Mutating an antibody against Corynebacterium diphtheriae DIP1286

The target is DIP1286, a UPF0237 family protein from Corynebacterium diphtheriae. The site on it comprises a stretch of β-sheet, a helical segment near the end of the chain and a short hydrophobic tail.

Target sequence: MFAIISVTGADHTGIIAAVATKCADLGVNINNVSQTIMDGYFTMILHVSFDDSATDIATIQESMADVEKDQNLVIRIQSQAIFDAMNII

Starting antibody variable domains: VH: QVQLVQSGAEVKKPGSSVKVSCKASGGSFSLYIYSWVRQAPGQGLEYLGWIELYEGEDKYNEKFKGRVTITADKSTSTAYMELSSLRSEDTAVYYCARVDYDFITGEDKSYWGQGTMVTVSS VL: DVVMTQSPLSLPVTLGQPASISCRSSQSLLYSDGITLLYWFQQRPGQSPRRLIYKATNLSSGVPDRFSGSGSGTDFTLKISRVEAEDVGVYYCMQTLDGTGTFGQGTKLEIK

Co-folded model of the target and the binder:
């Protein structure tokens, strides 16, 4: 299954490492990364894949709560199909 | 501001192919999905398909059954639509459209190209 | 296959009066996360289409607030509270639920 993870918050060291480590722990493969910092605000978009017989969107979102709290971030995960349907036109 | 500029009008013979380009100027940190839509003279809008640039996934309206191919070049911010085995019924204005989504604000912005007239005649 | 049906197909309106365009889908356009995949477009004579409304009720950037979208499930309405001369054109609804898109037939709005 393909999904998009958005990560936003105040920029600081260790954001990418924390998110990537959690993805690895969950069996979530990172296929592509886009990242920017604007006026001290961090934004990162991850295109990811995972075995949807092993986990799901809701489980990954819940597991990201530790990273959200520890790193002071907002992390959202959305299936690629929903994202595409919302943004094709 | 983002602008979508399409390639110029084309006159084609039946059985040939046409490839229309759509070049974006501007844009920032966003995921991009390009759509193609056509409109035959005096007719309504017809959706052809789309491509996304982050995994390279494309999807097509089944009506066109492998005659349409949509591609993109991320480095030049250009999308392409190729329609093969042209028929007189393919005479239309072909539009590209793009949505830019801003993950910080949750807003999206919709952009349309100026259209490309493709005339299929013998 | 999702079928989109607009009514009326021709809509003559007096300047300054309200206008209402109906769109019906053959199946619910509600998506899995509560988002409704219904869009409205305007095409003025000789121009490219312009998105007016996205996700059933949201006004696109730069669109006047005299335009509004409403409805849910299978029945949707585009309203113009006071028609202006610049509103002449053809209006299309569109769905994206099936992973591509299907437009309605269009409604031609004219000043009578």

Every structure and every effect on binding described here comes from computation rather than experiment. Numbering is sequential along each chain and follows no antibody scheme. Each variant is made from the best design so far, called the template.

At the start, the target's tail residues I88 and I89 lie between the two antibody chains. Loops from both chains meet the helix, and the second and third heavy-chain loops, CDR-H2 and CDR-H3, reach the sheet.

The first variant combines heavy-chain E55→A/I104→V with light-chain Y31→H. The original residues touch target H47, T43 and the pair I82 and A85, respectively. The variant is predicted to associate about as readily as the template, which stays. Alanine still meets H47, valine only grazes the sheet, and histidine keeps I82 alone. The trimmed atoms seem to contribute little, although opposing effects could cancel.

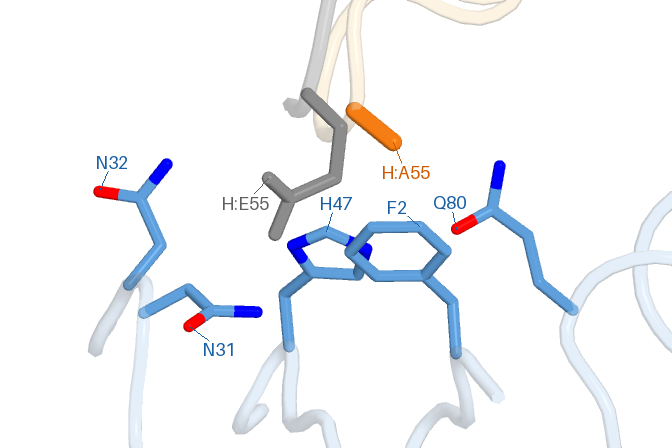
Heavy-chain E55→A near target N32, H47 and Q80, with the old side chain gray, the new one orange and target residues blue. Only one of the repeated predictions is pictured each time, with dashes for its possible hydrogen bonds; the discussion ignores those that don't recur across predictions.

Heavy-chain Y54→F removes the hydroxyl from a CDR-H2 ring that rests on target H47. The modelled interface is about as stable as before. Phenylalanine touches target N32 as well as H47, while light-chain T96 loses a hydrogen bond to the target backbone. The hydroxyl appears dispensable.

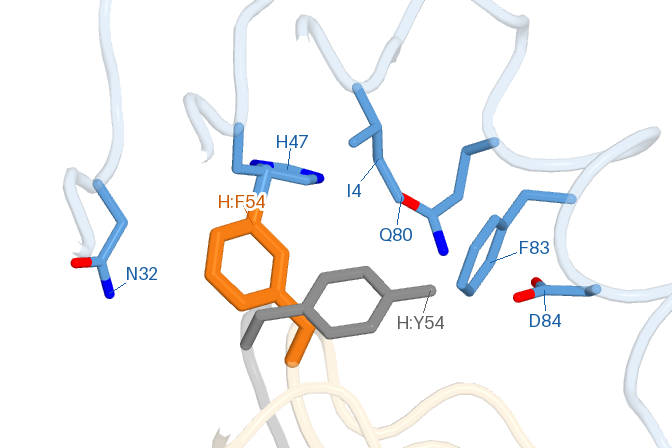
Heavy-chain Y54→F near target I4, N32 and H47.

Light-chain Y31→V replaces the CDR-L1 ring lying against target I82 and A85. This variant is expected to bind about as tightly as the template. Valine retains only I82, as histidine did, which suggests that a large ring is unnecessary here.

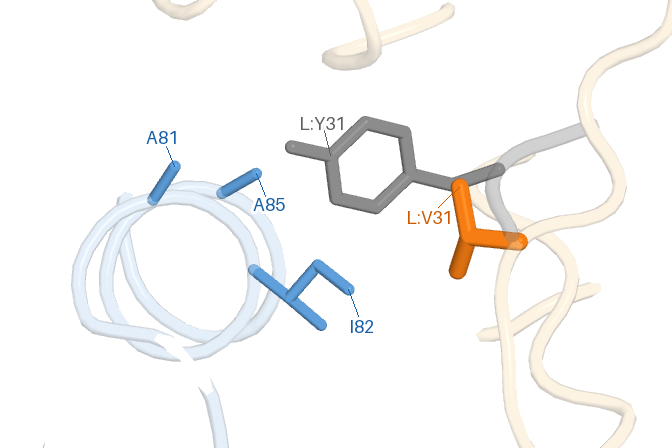
Light-chain Y31→V beside target A81, I82 and A85.

Heavy-chain Y54→F/E55→A changes both residues that touch target H47, and comes with light-chain D33→E, at a position that grazes target M86. Together they produce a large predicted gain in binding, and this variant becomes the template. The phenylalanine now contacts target I4, N32, V33, S34, I45, L46 and H47, and its backbone hydrogen-bonds to N32. Alanine keeps H47, and the new glutamate has no steady contact. A smaller neighbor may let the ring settle onto the largely nonpolar sheet, but the light-chain mutation's share is not isolated.

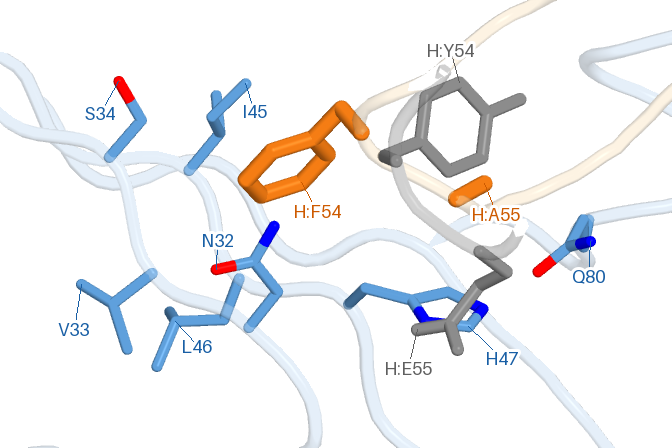
Heavy-chain Y54→F/E55→A with target N32 to S34 and I45 to H47.

Heavy-chain F54→N/E57→T/F103→Y alters that ring, a glutamate hydrogen-bonded to target Q80, and a CDR-H3 ring on target I4, S6, I45 and F83. With these mutations, predicted binding goes down. Asparagine hydrogen-bonds to target H47 but gives up the rest of the sheet, threonine loses steady contact, and tyrosine keeps most of the old packing. The lost nonpolar coverage at heavy-chain position 54 is a likely cause.

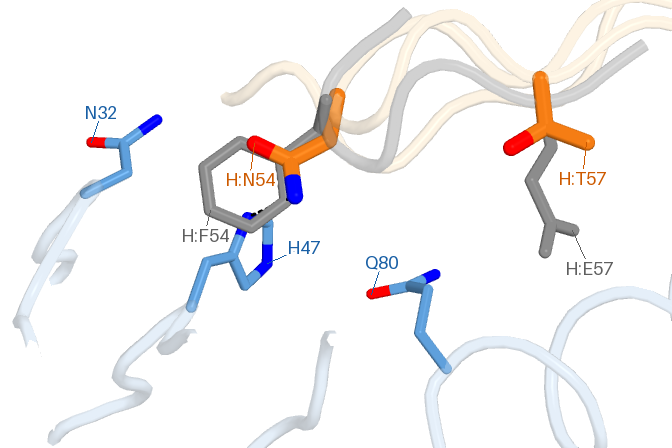
Heavy-chain F54→N/E57→T near target N32, H47 and Q80, with the old antibody overlaid on the new pose.

Light-chain T96→S removes a methyl group from a CDR-L3 residue touching target I88. The variant is predicted to associate more readily and becomes the template. Serine keeps the I88 contact, and light-chain I35 gains one with target A85. The smaller side chain may let the helix sit more snugly against the light chain.

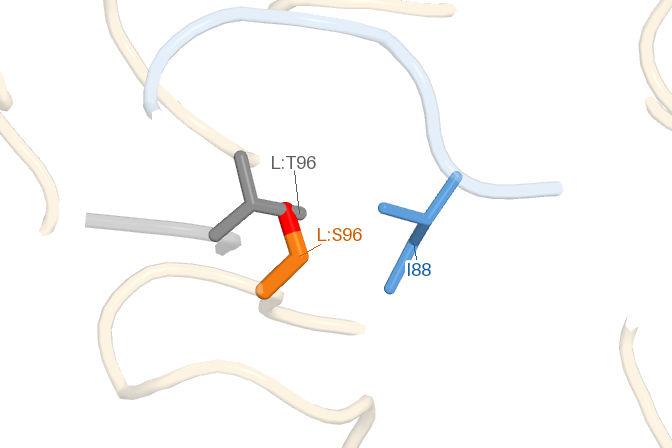
Light-chain T96→S beside target I88.

Next, heavy-chain E57→S accompanies light-chain Y31→H. In this template the glutamate hydrogen-bonds to target Q80 and touches F83, while the tyrosine lies on target D84 and A85. The computed interface is about as stable as before. The pose shifts, serine makes only glancing contact, and histidine meets target I82. New packing by heavy-chain I33 and W50 against the helix may offset the losses.

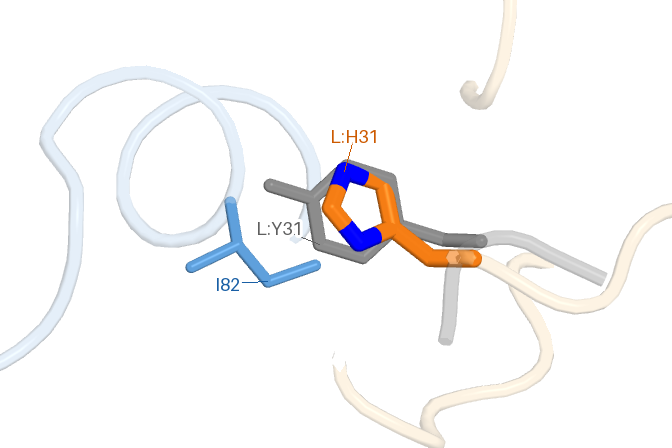
Light-chain Y31→H beside target I82, with the old antibody overlaid on the new pose.

Heavy-chain E57→S/I104→V with light-chain T100→L changes the same glutamate, an isoleucine on target T8 and T43, and a threonine that brushes target I88. In the model, this variant binds about as tightly as the template. All three new side chains merely skim the target, so the hydrogen bond to Q80 again looks replaceable.

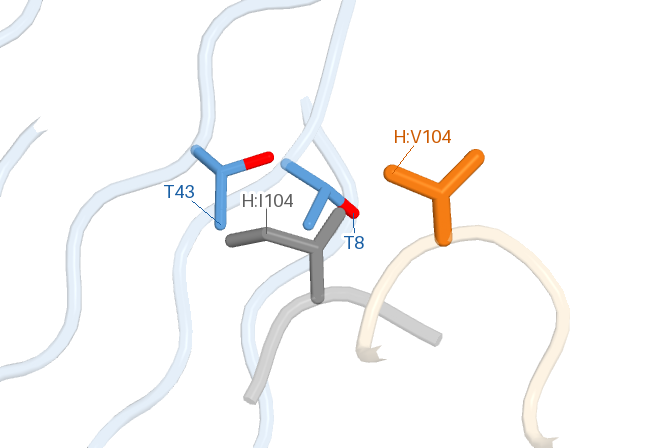
Heavy-chain I104→V near target T8 and T43, with the old antibody overlaid on the new pose.

Heavy-chain V99→E changes a residue at the base of CDR-H3 that touches target I89. It produces a large predicted loss in binding. Glutamate contacts target N87, I88 and I89, and heavy-chain S35 loses its hydrogen bond to the I88 backbone. The wider contact probably cannot repay the cost of stripping water from a charge beside two isoleucines.

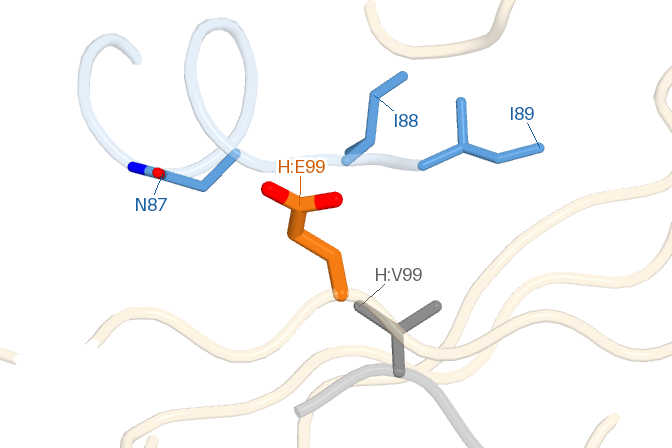
Heavy-chain V99→E with target N87, I88 and I89.

Heavy-chain A55→L/F103→I replaces an alanine touching target H47 and F83 and a ring touching target I4 and I45. With both applied, predicted binding stays about flat. Leucine meets I4 and H47, while isoleucine meets I4 and F83. This patch seems to accept more than one arrangement of nonpolar side chains.

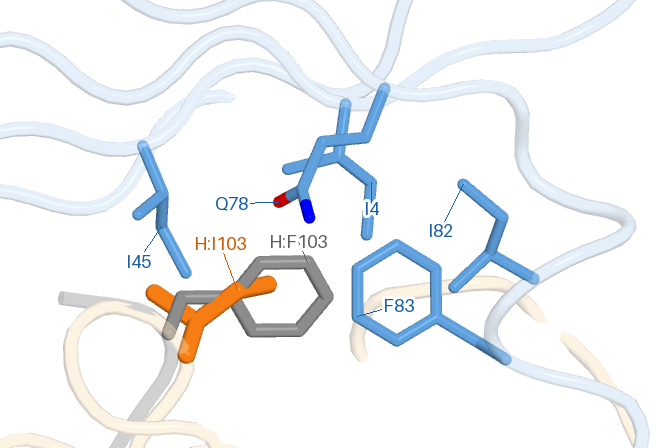
Heavy-chain F103→I near target I4, I45 and F83.

In heavy-chain S30→V/Y101→K/I104→V/D108→S, the original serine has no steady contact, the tyrosine touches target M86, the isoleucine touches target T8 and T43, and the aspartate hydrogen-bonds to target N87. The variant is predicted to associate less readily. Heavy-chain V104 rests on target T8 and Y41, but the other new residues hardly reach the target. Losing the N87 bond and the M86 packing may explain the decline, though neither is tested alone.

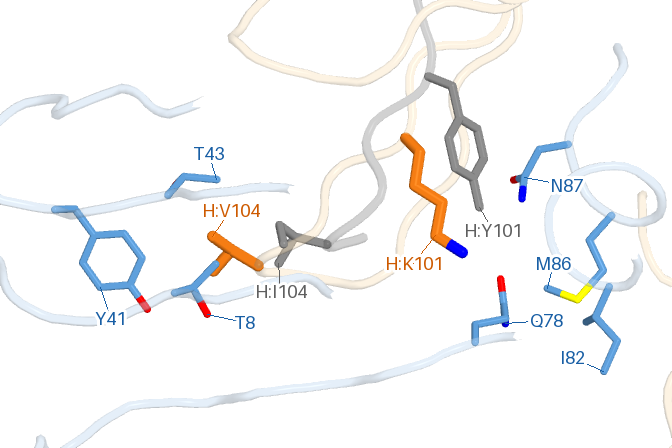
Heavy-chain Y101→K/I104→V near target T8, Y41, M86 and N87.

Heavy-chain L31→G/E57→L comes with light-chain T100→W. The original leucine and glutamate both touch target F83, the glutamate also bonds to Q80, and the threonine brushes I88. The modelled interface is far less stable. The pose shifts, the new leucine rests on Q80, and neither glycine nor tryptophan holds a steady contact. Glycine may loosen CDR-H1, and tryptophan may be too bulky for its surroundings.

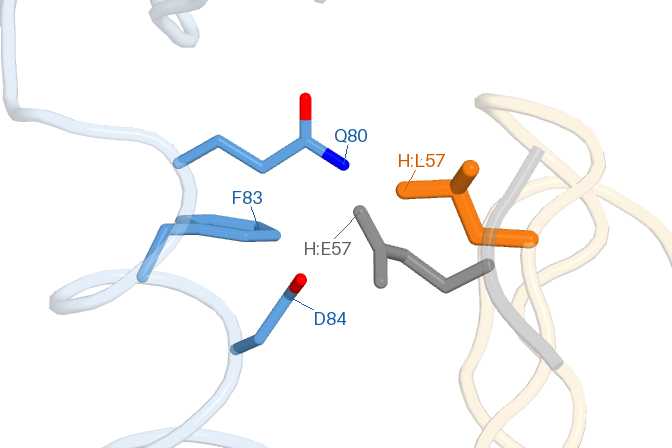
Heavy-chain E57→L near target Q80, F83 and D84.

Heavy-chain S28→N lengthens a CDR-H1 residue that has no steady target contact. Taken alone, it is expected to make the antibody bind less tightly. Asparagine hydrogen-bonds to target S34, but heavy-chain L31 moves from target F83 to S34, and other contacts with F83 and I89 disappear. In this template, the rearrangement may cost more than the new bond supplies.

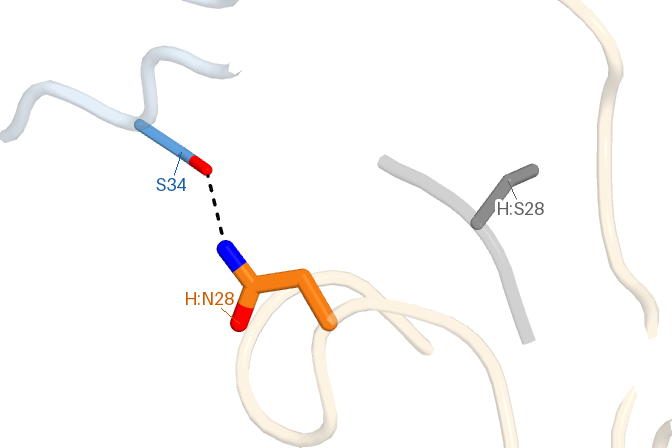
Heavy-chain S28→N beside target S34, with the old antibody overlaid on the new pose.

Heavy-chain I104→T puts a small polar residue where isoleucine touches target T8 and T43. It produces essentially no change in predicted binding. Threonine lies against target Y41 and T43, and this hydroxyl-rich part of the sheet apparently accepts either side chain.

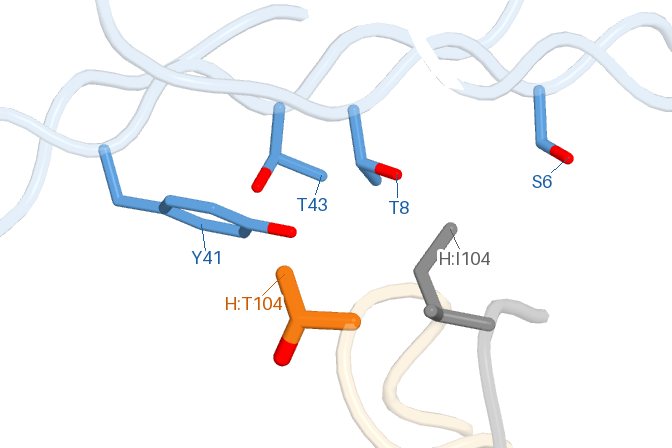
Heavy-chain I104→T near target T8, Y41 and T43.

Heavy-chain E52→F/I104→V is combined with light-chain Y31→H/D98→N. The glutamate touches target F83, the isoleucine T8 and T43, and the tyrosine D84 and A85, while the aspartate has no steady contact. Predicted binding goes up slightly, making this the template. In a shifted pose, phenylalanine meets target F83, valine T8 and Y41, and histidine I82, with asparagine still out of contact. Pairing two aromatic rings may help, but the small gain belongs to the whole set.

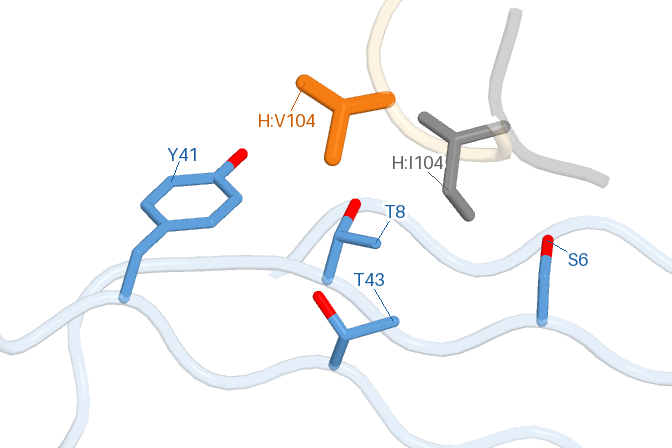
Heavy-chain I104→V near target T8, Y41 and T43.

Heavy-chain A55→H with light-chain L37→W/S96→I enlarges three residues. The alanine touches target H47, the leucine touches A85, and the serine contacts I88 and hydrogen-bonds to the A85 backbone. The variant is predicted to associate far less readily. Histidine adds a hydrogen bond to target D84 and tryptophan spreads along the helix, but isoleucine lacks the serine's bond, and heavy-chain Y47 loses its hold on target I88. Crowding around the helix and tail is a plausible cause.

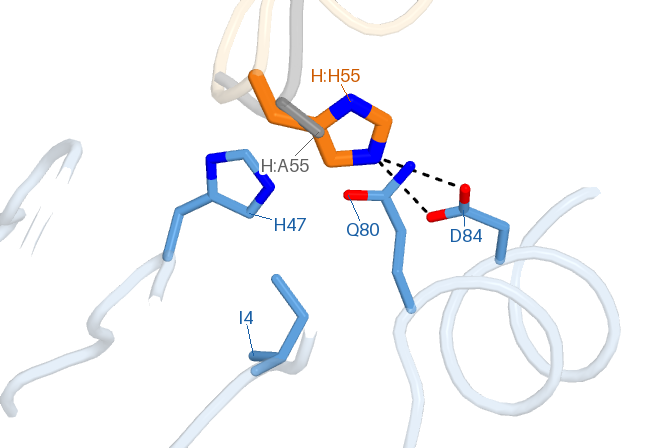
Heavy-chain A55→H near target H47, Q80 and D84.

Heavy-chain I33→Q/E57→R replaces an isoleucine lying on target D84, N87 and I88, and a glutamate that bonds to target Q80 close to the like-charged D84. The computed interface is less stable. Arginine forms a salt bridge with D84, and glutamine hydrogen-bonds to the D84 backbone but loses the isoleucine's packing. That packing is probably worth more than the new polar contacts.

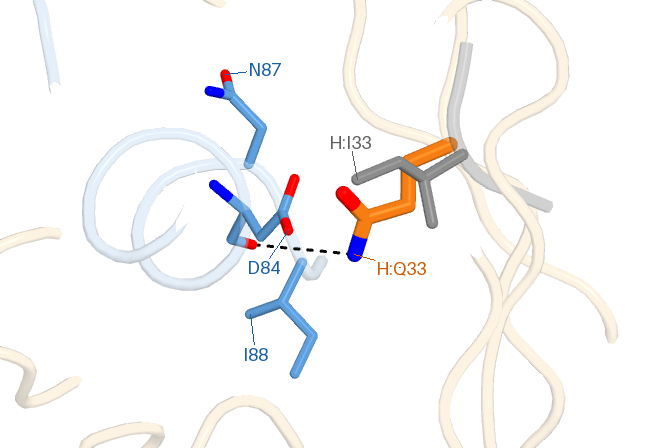
Heavy-chain I33→Q with target D84, N87 and I88.

Heavy-chain S28→N/Y101→Q changes two residues that now only graze the target, at S34 and N87 respectively. This variant is expected to bind more tightly and becomes the template. Asparagine again hydrogen-bonds to S34, glutamine lightly touches F83 and N87, and light-chain Y54 gains contact with target M86. Because the asparagine alone was unfavorable earlier, the gain may come from the glutamine, the pairing or the changed template. The contacts do not settle which.

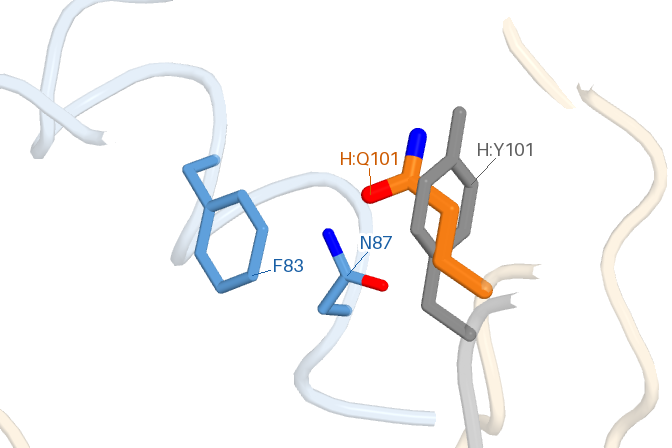
Heavy-chain Y101→Q near target F83 and N87.

This last template is the best design overall and is predicted to bind far better than the start. It carries heavy-chain S28→N/E52→F/Y54→F/E55→A/Y101→Q/I104→V and light-chain Y31→H/D33→E/T96→S/D98→N.

Final sequences: VH: QVQLVQSGAEVKKPGSSVKVSCKASGGNFSLYIYSWVRQAPGQGLEYLGWIFLFAGEDKYNEKFKGRVTITADKSTSTAYMELSSLRSEDTAVYYCARVDQDFVTGEDKSYWGQGTMVTVSS VL: DVVMTQSPLSLPVTLGQPASISCRSSQSLLHSEGITLLYWFQQRPGQSPRRLIYKATNLSSGVPDRFSGSGSGTDFTLKISRVEAEDVGVYYCMQSLNGTGTFGQGTKLEIK

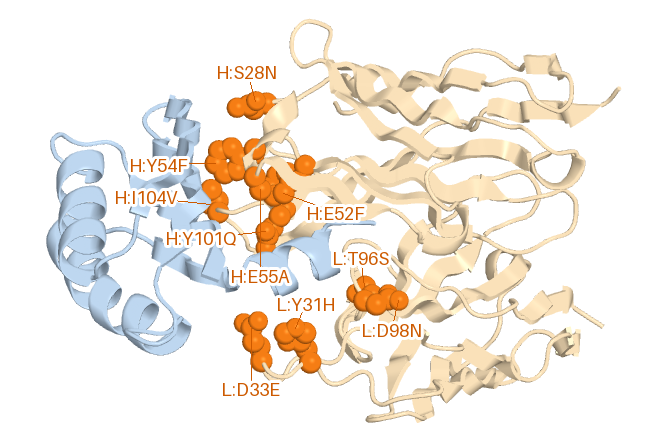
The final complex, with the target pale blue, the antibody pale orange and side chains that differ from the start as orange spheres.

The predictions favor a nonpolar pocket for target I88 and I89, lined by heavy-chain I33, Y47, W50, V99 and W112 and light-chain F41 and M94. Polar groups nearby suit the target's backbone, which takes hydrogen bonds from heavy-chain S35 and Y47 and light-chain Y39, R51 and the small S96. On the sheet, they favor phenylalanine at heavy-chain position 54 with a nonpolar neighbor at 55, supported by hydrophobic residues at heavy-chain 31 and 103. An aromatic ring at heavy-chain 52 fits against target F83, while heavy-chain 104 and light-chain 31 tolerate several side chains.

The predictions argue most clearly against a negative charge at heavy-chain 99. Combined mutations also caution against small or flexible polar residues at heavy-chain 33 and 54, glycine at heavy-chain 31, losing the hydrogen bond from heavy-chain D108, and much added bulk in the light chain beside the helix and tail. A new hydrogen bond or salt bridge tends not to improve modelled binding when it comes at the expense of existing nonpolar packing.